Interviewer: The target is a GrpB family protein from Alphaproteobacteria, with this sequence: MQKIIAPYDPQWRQTFEAEATQVRRLLSPAALRIHHIGSTAIPAIYAKPVIDILIEASDLAGVDACAPRMASAHYDVRGEYGIAGRRYFSKPASGAATTGFHVHVYEQGSPQIFRHLAFRDYLLERPDVAAAYSHLKQSMADASGVLPADYVARKERFVVATQAAALDHFSVKRL

The starting minibinder is: SEVAEELRQLAVRLPSEDKGGAADIRRAFRRWRRERGSTEYTEEELLAMFLDAVSRMAYLRDI

Predicted complex (target, then binder):
Amino acid sequence: MQKIIAPYDPQWRQTFEAEATQVRRLLSPAALRIHHIGSTAIPAIYAKPVIDILIEASDLAGVDACAPRMASAHYDVRGEYGIAGRRYFSKPASGAATTGFHVHVYEQGSPQIFRHLAFRDYLLERPDVAAAYSHLKQSMADASGVLPADYVARKERFVVATQAAALDHFSVKRL
Amino acid sequence: SEVAEELRQLAVRLPSEDKGGAADIRRAFRRWRRERGSTEYTEEELLAMFLDAVSRMAYLRDI
């Protein structure tokens, strides 16, 4: 699957809101809180046109009971997809100018929720770090915005360092 | 350690974008384990190290 980055699109927020409303309904009553996460939630950063949705759920069994509804809405049901305690759903972009969606569900209280939100919120508070992340992505992309196949591996050092800083920052703030 | 790095590299090379199910992950581990031979770690320790590496790569894909 080709990974193409683009400049921030202000419509991504509205696209997130519309899809989040639908996903909340599909995962009702298990979905408690829904968040826009990932690079499309951070205006300073070039991003793939894929909206990441984070959901805090009351329980994962309730989410699993709703998986057929997600499938009927054209989501691929992926289970944990590498992260224990996650439920993952993906829907590719269809038609011109539409985005894809990745839905990440964790049971309330999961440290993965804080991990995702801390990363997003840190980059929102630190435009210098967000710009550095955007520059890193752009430096790896070709003239058409296509990322290399090893892009995930090549961003690892930056992401690990930034994630650690985010957790430290918000752990101190929470005290 | 050399084993930890091998398992990290295996996690990086997983075809998770196509098929990332639990069966595929465990099949890759069993193949590596069979080909690697003896180590200073138990199979349980090796599997835990591998699953941790898989989890880190999955998270990196989402960020």

Designer: All structures and binding effects here are predicted by computation, not measured.

Interviewer: What does Y59F do in the binder's third helix?

Designer: Predicted binding is essentially unchanged. Both rings rest against the target's R115, H116 and Q163. Phenylalanine loses tyrosine's hydrogen bond to Q163, which suggests that bond adds little. The starting sequence remains the template, the best design so far, on which replacements are made.

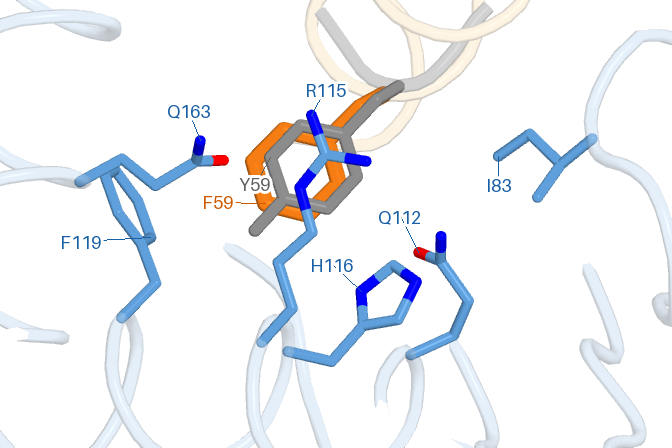
Y59F beside target R115, H116 and Q163, with the old side chain gray, the new one orange and target residues blue. Throughout, dashed lines are the polar contacts of just the one model drawn; only those that persist from model to model count as bonds in the text.

Interviewer: What about its neighbor, with A58I?

Designer: That design is predicted to bind worse and is dropped. Alanine sits against the target's loop residues G82 and I83. The isoleucine design cannot be placed reliably, so crowding by the branched side chain is only an inference.

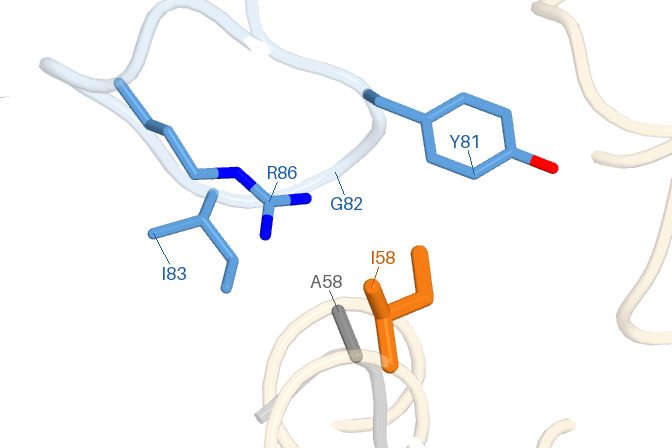
A58I near target G82 and I83.

Interviewer: And A58G?

Designer: Predicted binding is greatly reduced, so alanine stays. The arrangement is again uncertain, but glycine removes the methyl group that meets target G82 and I83, and it tends to destabilize helices. Alanine may balance contact, helix stability and limited room.

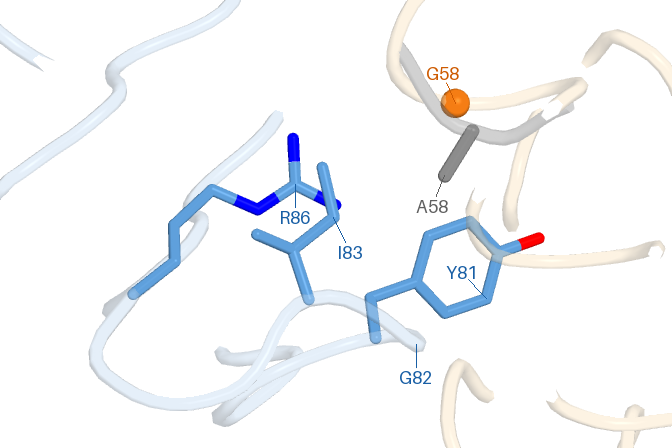
A58G near target G82 and I83.

Interviewer: How does I63V fare at the binder's C-terminus?

Designer: It comes out ahead in the prediction and becomes the template. Valine keeps the nonpolar contacts with target F119 and V159. It no longer lies against target Y133, but its backbone still hydrogen-bonds there and now also bonds to target S39. The smaller side chain may let the terminus settle closer to polar partners.

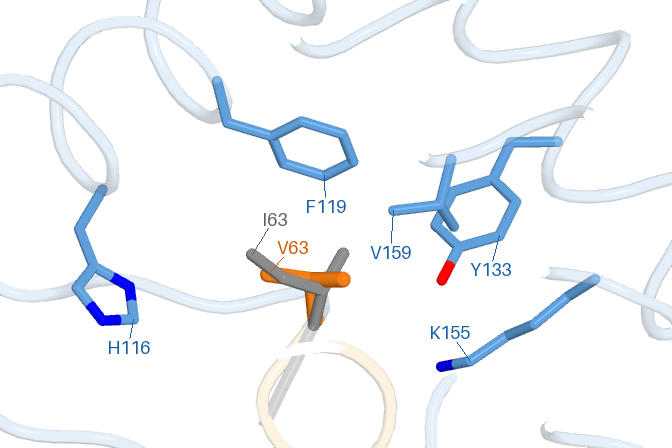
I63V among target F119, Y133 and V159.

Interviewer: What happens with S55A in the third helix?

Designer: The modelled interaction stays about the same, and the template keeps serine. Either residue only grazes target G82 and I83, so the hydroxyl appears dispensable.

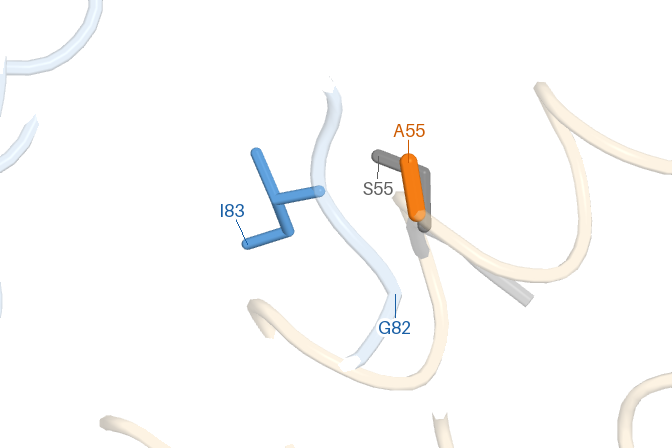
S55A beside target G82 and I83.

Interviewer: Suppose a binder loop and the terminus change together, as G20L+V63I?

Designer: The pair is computed to be unfavorable and is not kept. Leucine leans on target Y81, replacing glycine's backbone hydrogen bond to that residue. Isoleucine regains side-chain contact with target Y133 but loses the bond to target S39. Undoing the earlier valine gain could explain the decline, though this design cannot separate the replacements.

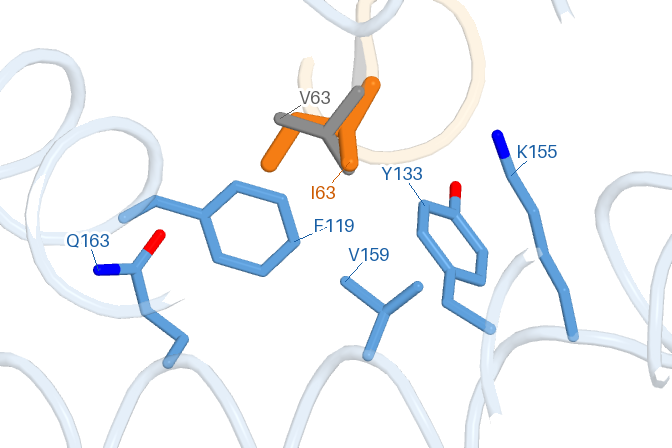
V63I among target F119, Y133 and V159.

Interviewer: What does V54E do in the third helix?

Designer: The modelled interaction gets weaker, so valine stays. Both side chains touch target G82, and the contacts leave the difference unexplained. One possibility is that glutamate gives up some surrounding water without finding a compensating charge.

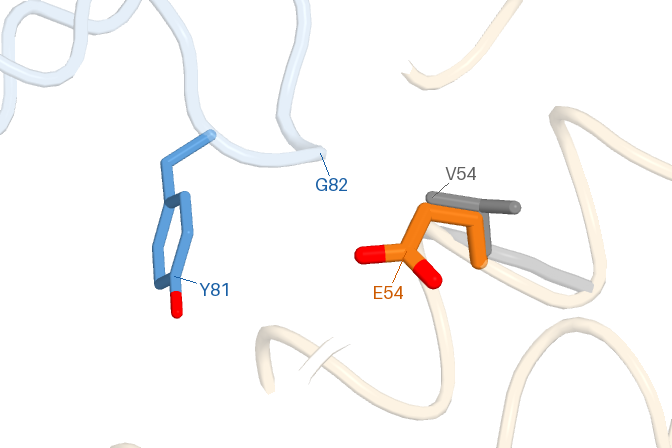
V54E near target Y81 and G82.

Interviewer: And A58L+L60M, in the same helix?

Designer: It falls far behind in the prediction and is discarded. In the template, A58 meets target G82 and I83, while L60 lies against target V152, E156 and V159 and bonds through its backbone to target K155. The new design has no dependable placement. Excess bulk at position 58 would fit the A58I result, but methionine may contribute too.

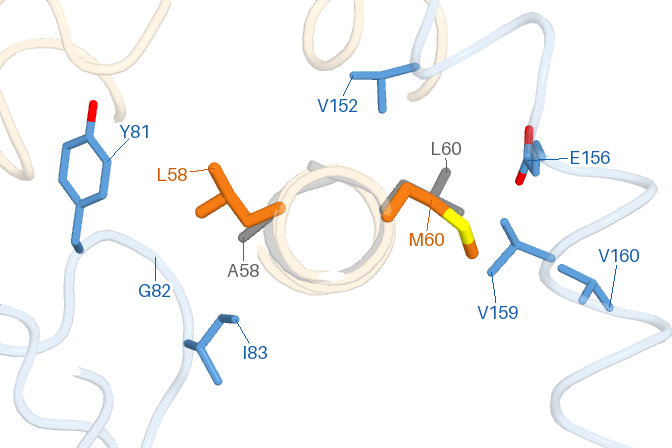
A58L+L60M with target G82, I83, V152, E156 and V159.

Interviewer: Over in the binder's first helix, what about P15V?

Designer: Predicted binding is greatly improved, and this becomes the template. Proline has no consistent target contact, and valine only brushes target V152. More changes elsewhere: binder D18 gains a backbone hydrogen bond to target Y81, binder G20 bonds backbone to backbone with target G82, and binder R61 settles against Y81. Since proline constrains the backbone and lacks an amide hydrogen, removing it plausibly lets the helix and following loop sit better.

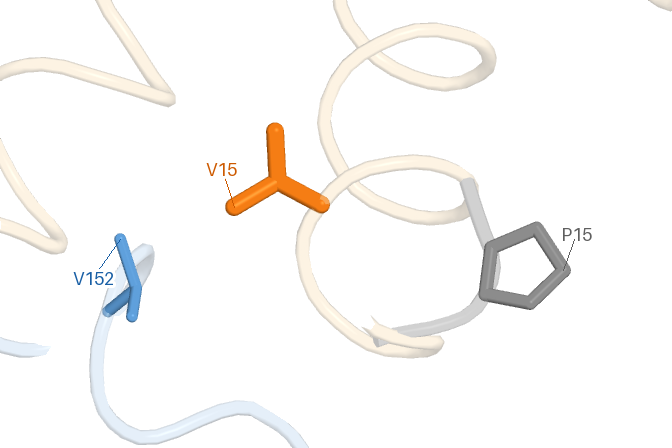
P15V near target V152, with the old binder laid onto the new pose.

Interviewer: What follows from D18V in that loop?

Designer: The design is predicted to bind far worse, so aspartate stays. Valine keeps the backbone bond to target Y81 but cannot make aspartate's side-chain bond to it. Binder G20 also loses its bond to target G82, and binder V12 leaves target A153. New contacts, from binder A58 to G82 and binder R61 to the Y81 backbone, apparently do not compensate. Aspartate may hold the loop in position.

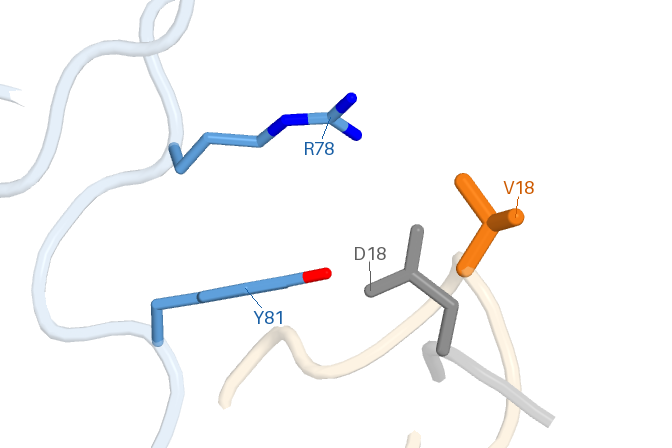
D18V beside target R78 and Y81.

Interviewer: Back in the third helix, how does R61I compare?

Designer: It comes out roughly level in the prediction, and the template keeps arginine. Isoleucine still touches target V152 but loses target Y81. It also removes a positive charge close to target R86, so reduced repulsion may offset the lost contact.

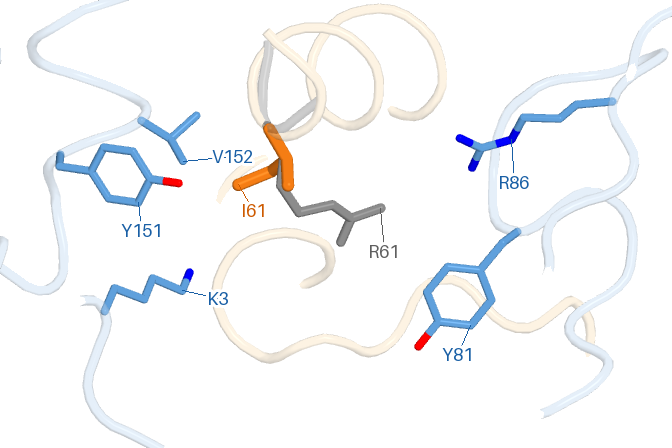
R61I among target Y81, R86 and V152.

Interviewer: What about K19R+G20L in the binder loop?

Designer: Together they are computed to be favorable, and both enter the template. Position 19 only skims target Y81 with either residue. Leucine adds contact with that aromatic ring while preserving the backbone bond to target G82. Binder V15 now rests against target V152, and binder R61 hydrogen-bonds to target Y88. Leucine looks the likelier contributor, but its effect is not isolated here.

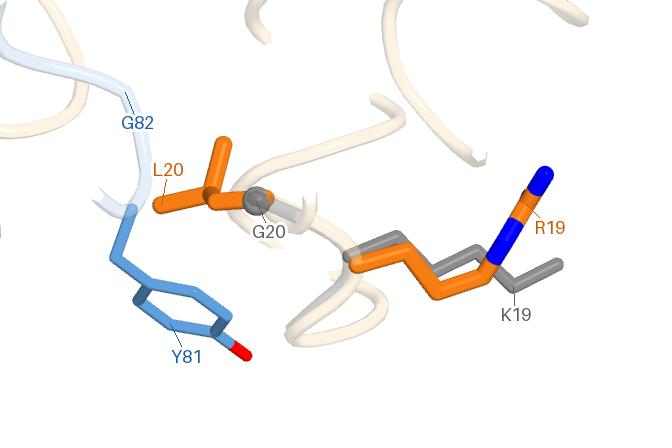
K19R+G20L beside target Y81 and G82.

Interviewer: What does Y59Q do in the third helix?

Designer: Predicted binding is about unchanged, so tyrosine stays. Glutamine gives up target H116 and Q163, but touches target I83 and adds a hydrogen bond to its R115 contact. Meanwhile binder D62 reaches H116, and binder V63 loses its bond to target S39. These exchanges seem to balance, so a ring appears optional here.

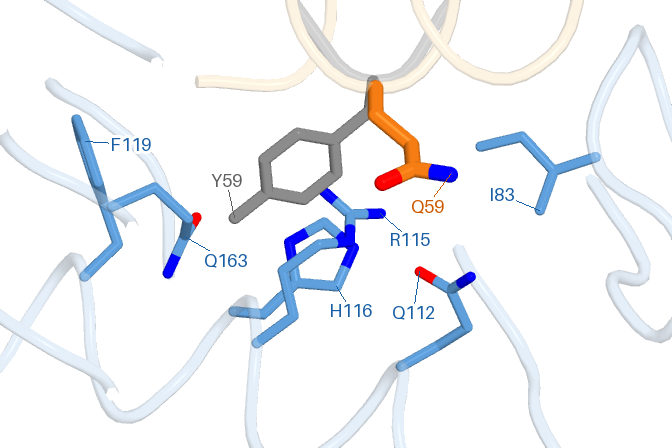
Y59Q among target I83, R115, H116 and Q163.

Interviewer: And L20A in the loop?

Designer: This design comes out behind in the prediction, and leucine is retained. Alanine still touches target Y81 and keeps the backbone bond to target G82, but binder V15 loses its hold on target V152. Leucine's larger nonpolar surface may cover the ring better and help seat the nearby helix.

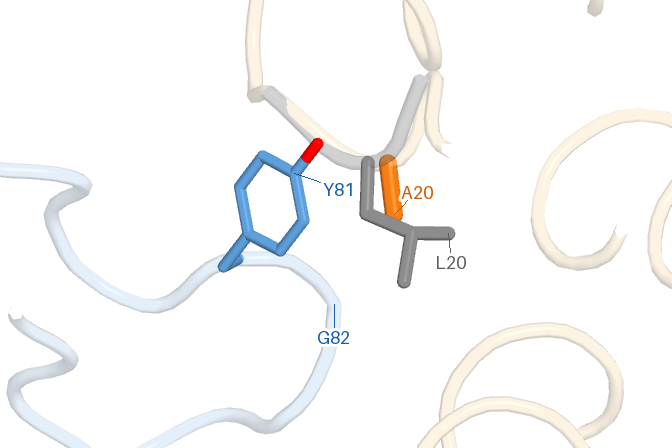
L20A beside target Y81 and G82.

Interviewer: How does V15W fare in the first helix?

Designer: Predicted binding is reduced, so valine stays. Tryptophan also meets target V152, and binder A58 gains contact with target G82. However, binder V12 parts from target A153, and binder R61 loses its bond to target Y88. The bulky ring may shift the binder away from these partners.

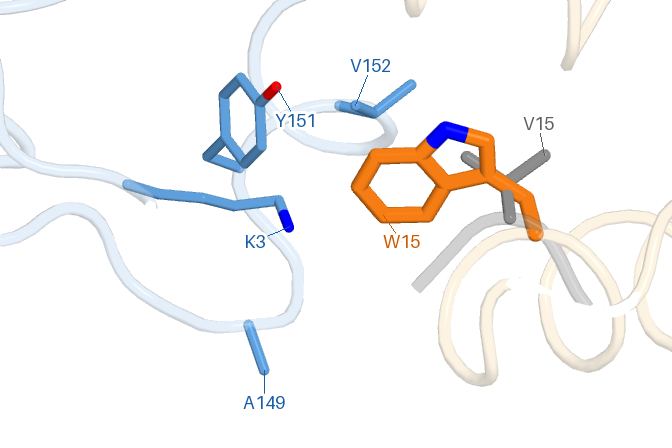
V15W near target A149, Y151 and V152.

Interviewer: What about R8K+L60A, in the first and third helices?

Designer: The modelled interaction holds about steady, and the template stands. Lysine preserves arginine's salt bridge to target E156. Alanine loses target V152 but keeps target E156, V159 and the backbone bond to K155, while binder Y59 picks up V159. With the charge pairing and backbone bond intact, leucine's bulk seems unnecessary, at least in this combination.

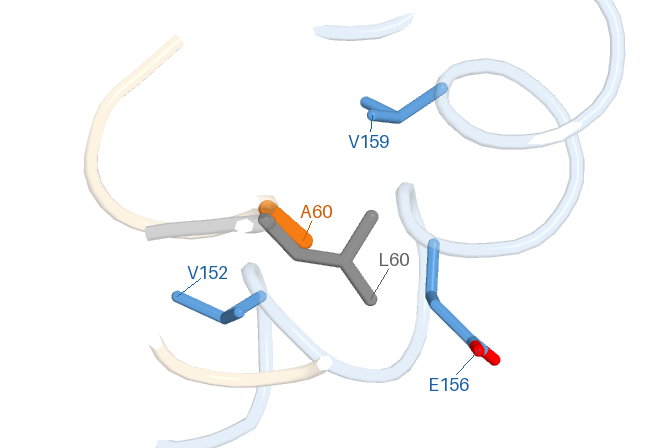
L60A beside target V152, E156 and V159.

Interviewer: And M57I in the third helix?

Designer: It is predicted to bind about equally well, so methionine stays. Methionine lies against target E156, whereas isoleucine hardly reaches that residue or target V152. Binder R56 gains a salt bridge to E156 and binder D18 nestles against target Y81, while binder R61 loses its bond to target Y88. The gains and losses may cancel.

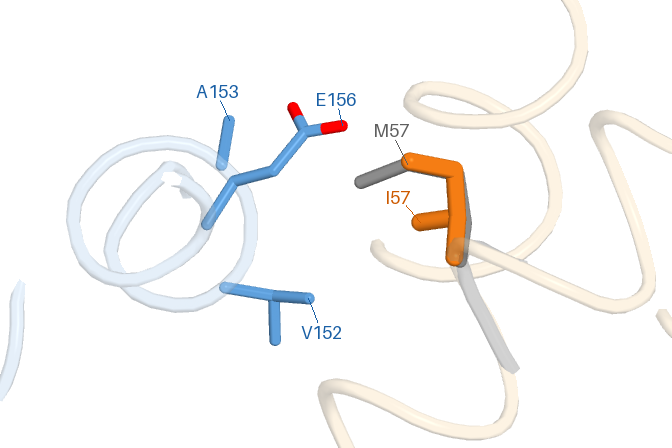
M57I near target V152, A153 and E156.

Interviewer: Which design is best overall?

Designer: The template carrying P15V+K19R+G20L+I63V. It is predicted to bind far better than the start, with a confidently modelled interface. Its sequence is: SEVAEELRQLAVRLVSEDRLGAADIRRAFRRWRRERGSTEYTEEELLAMFLDAVSRMAYLRDV

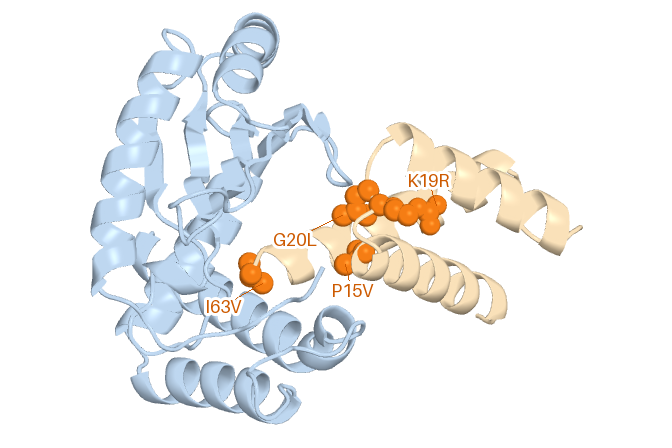
The whole final complex, with the target pale blue, the binder pale orange and side chains that differ from the start as orange spheres.

Interviewer: What does this target want from a binder?

Designer: The predictions favor a binder loop seated on target Y81 and G82, with a hydrogen-bonding aspartate at 18 and leucine at 20, here alongside R19. In the first helix, they favor a compact nonpolar valine at 15 against target V152. That helix also offers V12 to target A153 and a positive charge at 8 to target E156.

In the third helix, they favor valine at 54 and alanine at 58 beside target G82 and I83. At the terminus, valine at 63 suits target F119 and V159 while its backbone bonds to target S39 and Y133. Binder D62 forms a salt bridge with target R86, though no replacement tests its importance. Binder positions 57, 59, 60 and 61 touch the target but tolerate some variation.

The predictions argue against proline or tryptophan at binder position 15, valine at 18, shrinking leucine to alanine at 20, glutamate at 54, and either glycine or a bulky side chain at 58.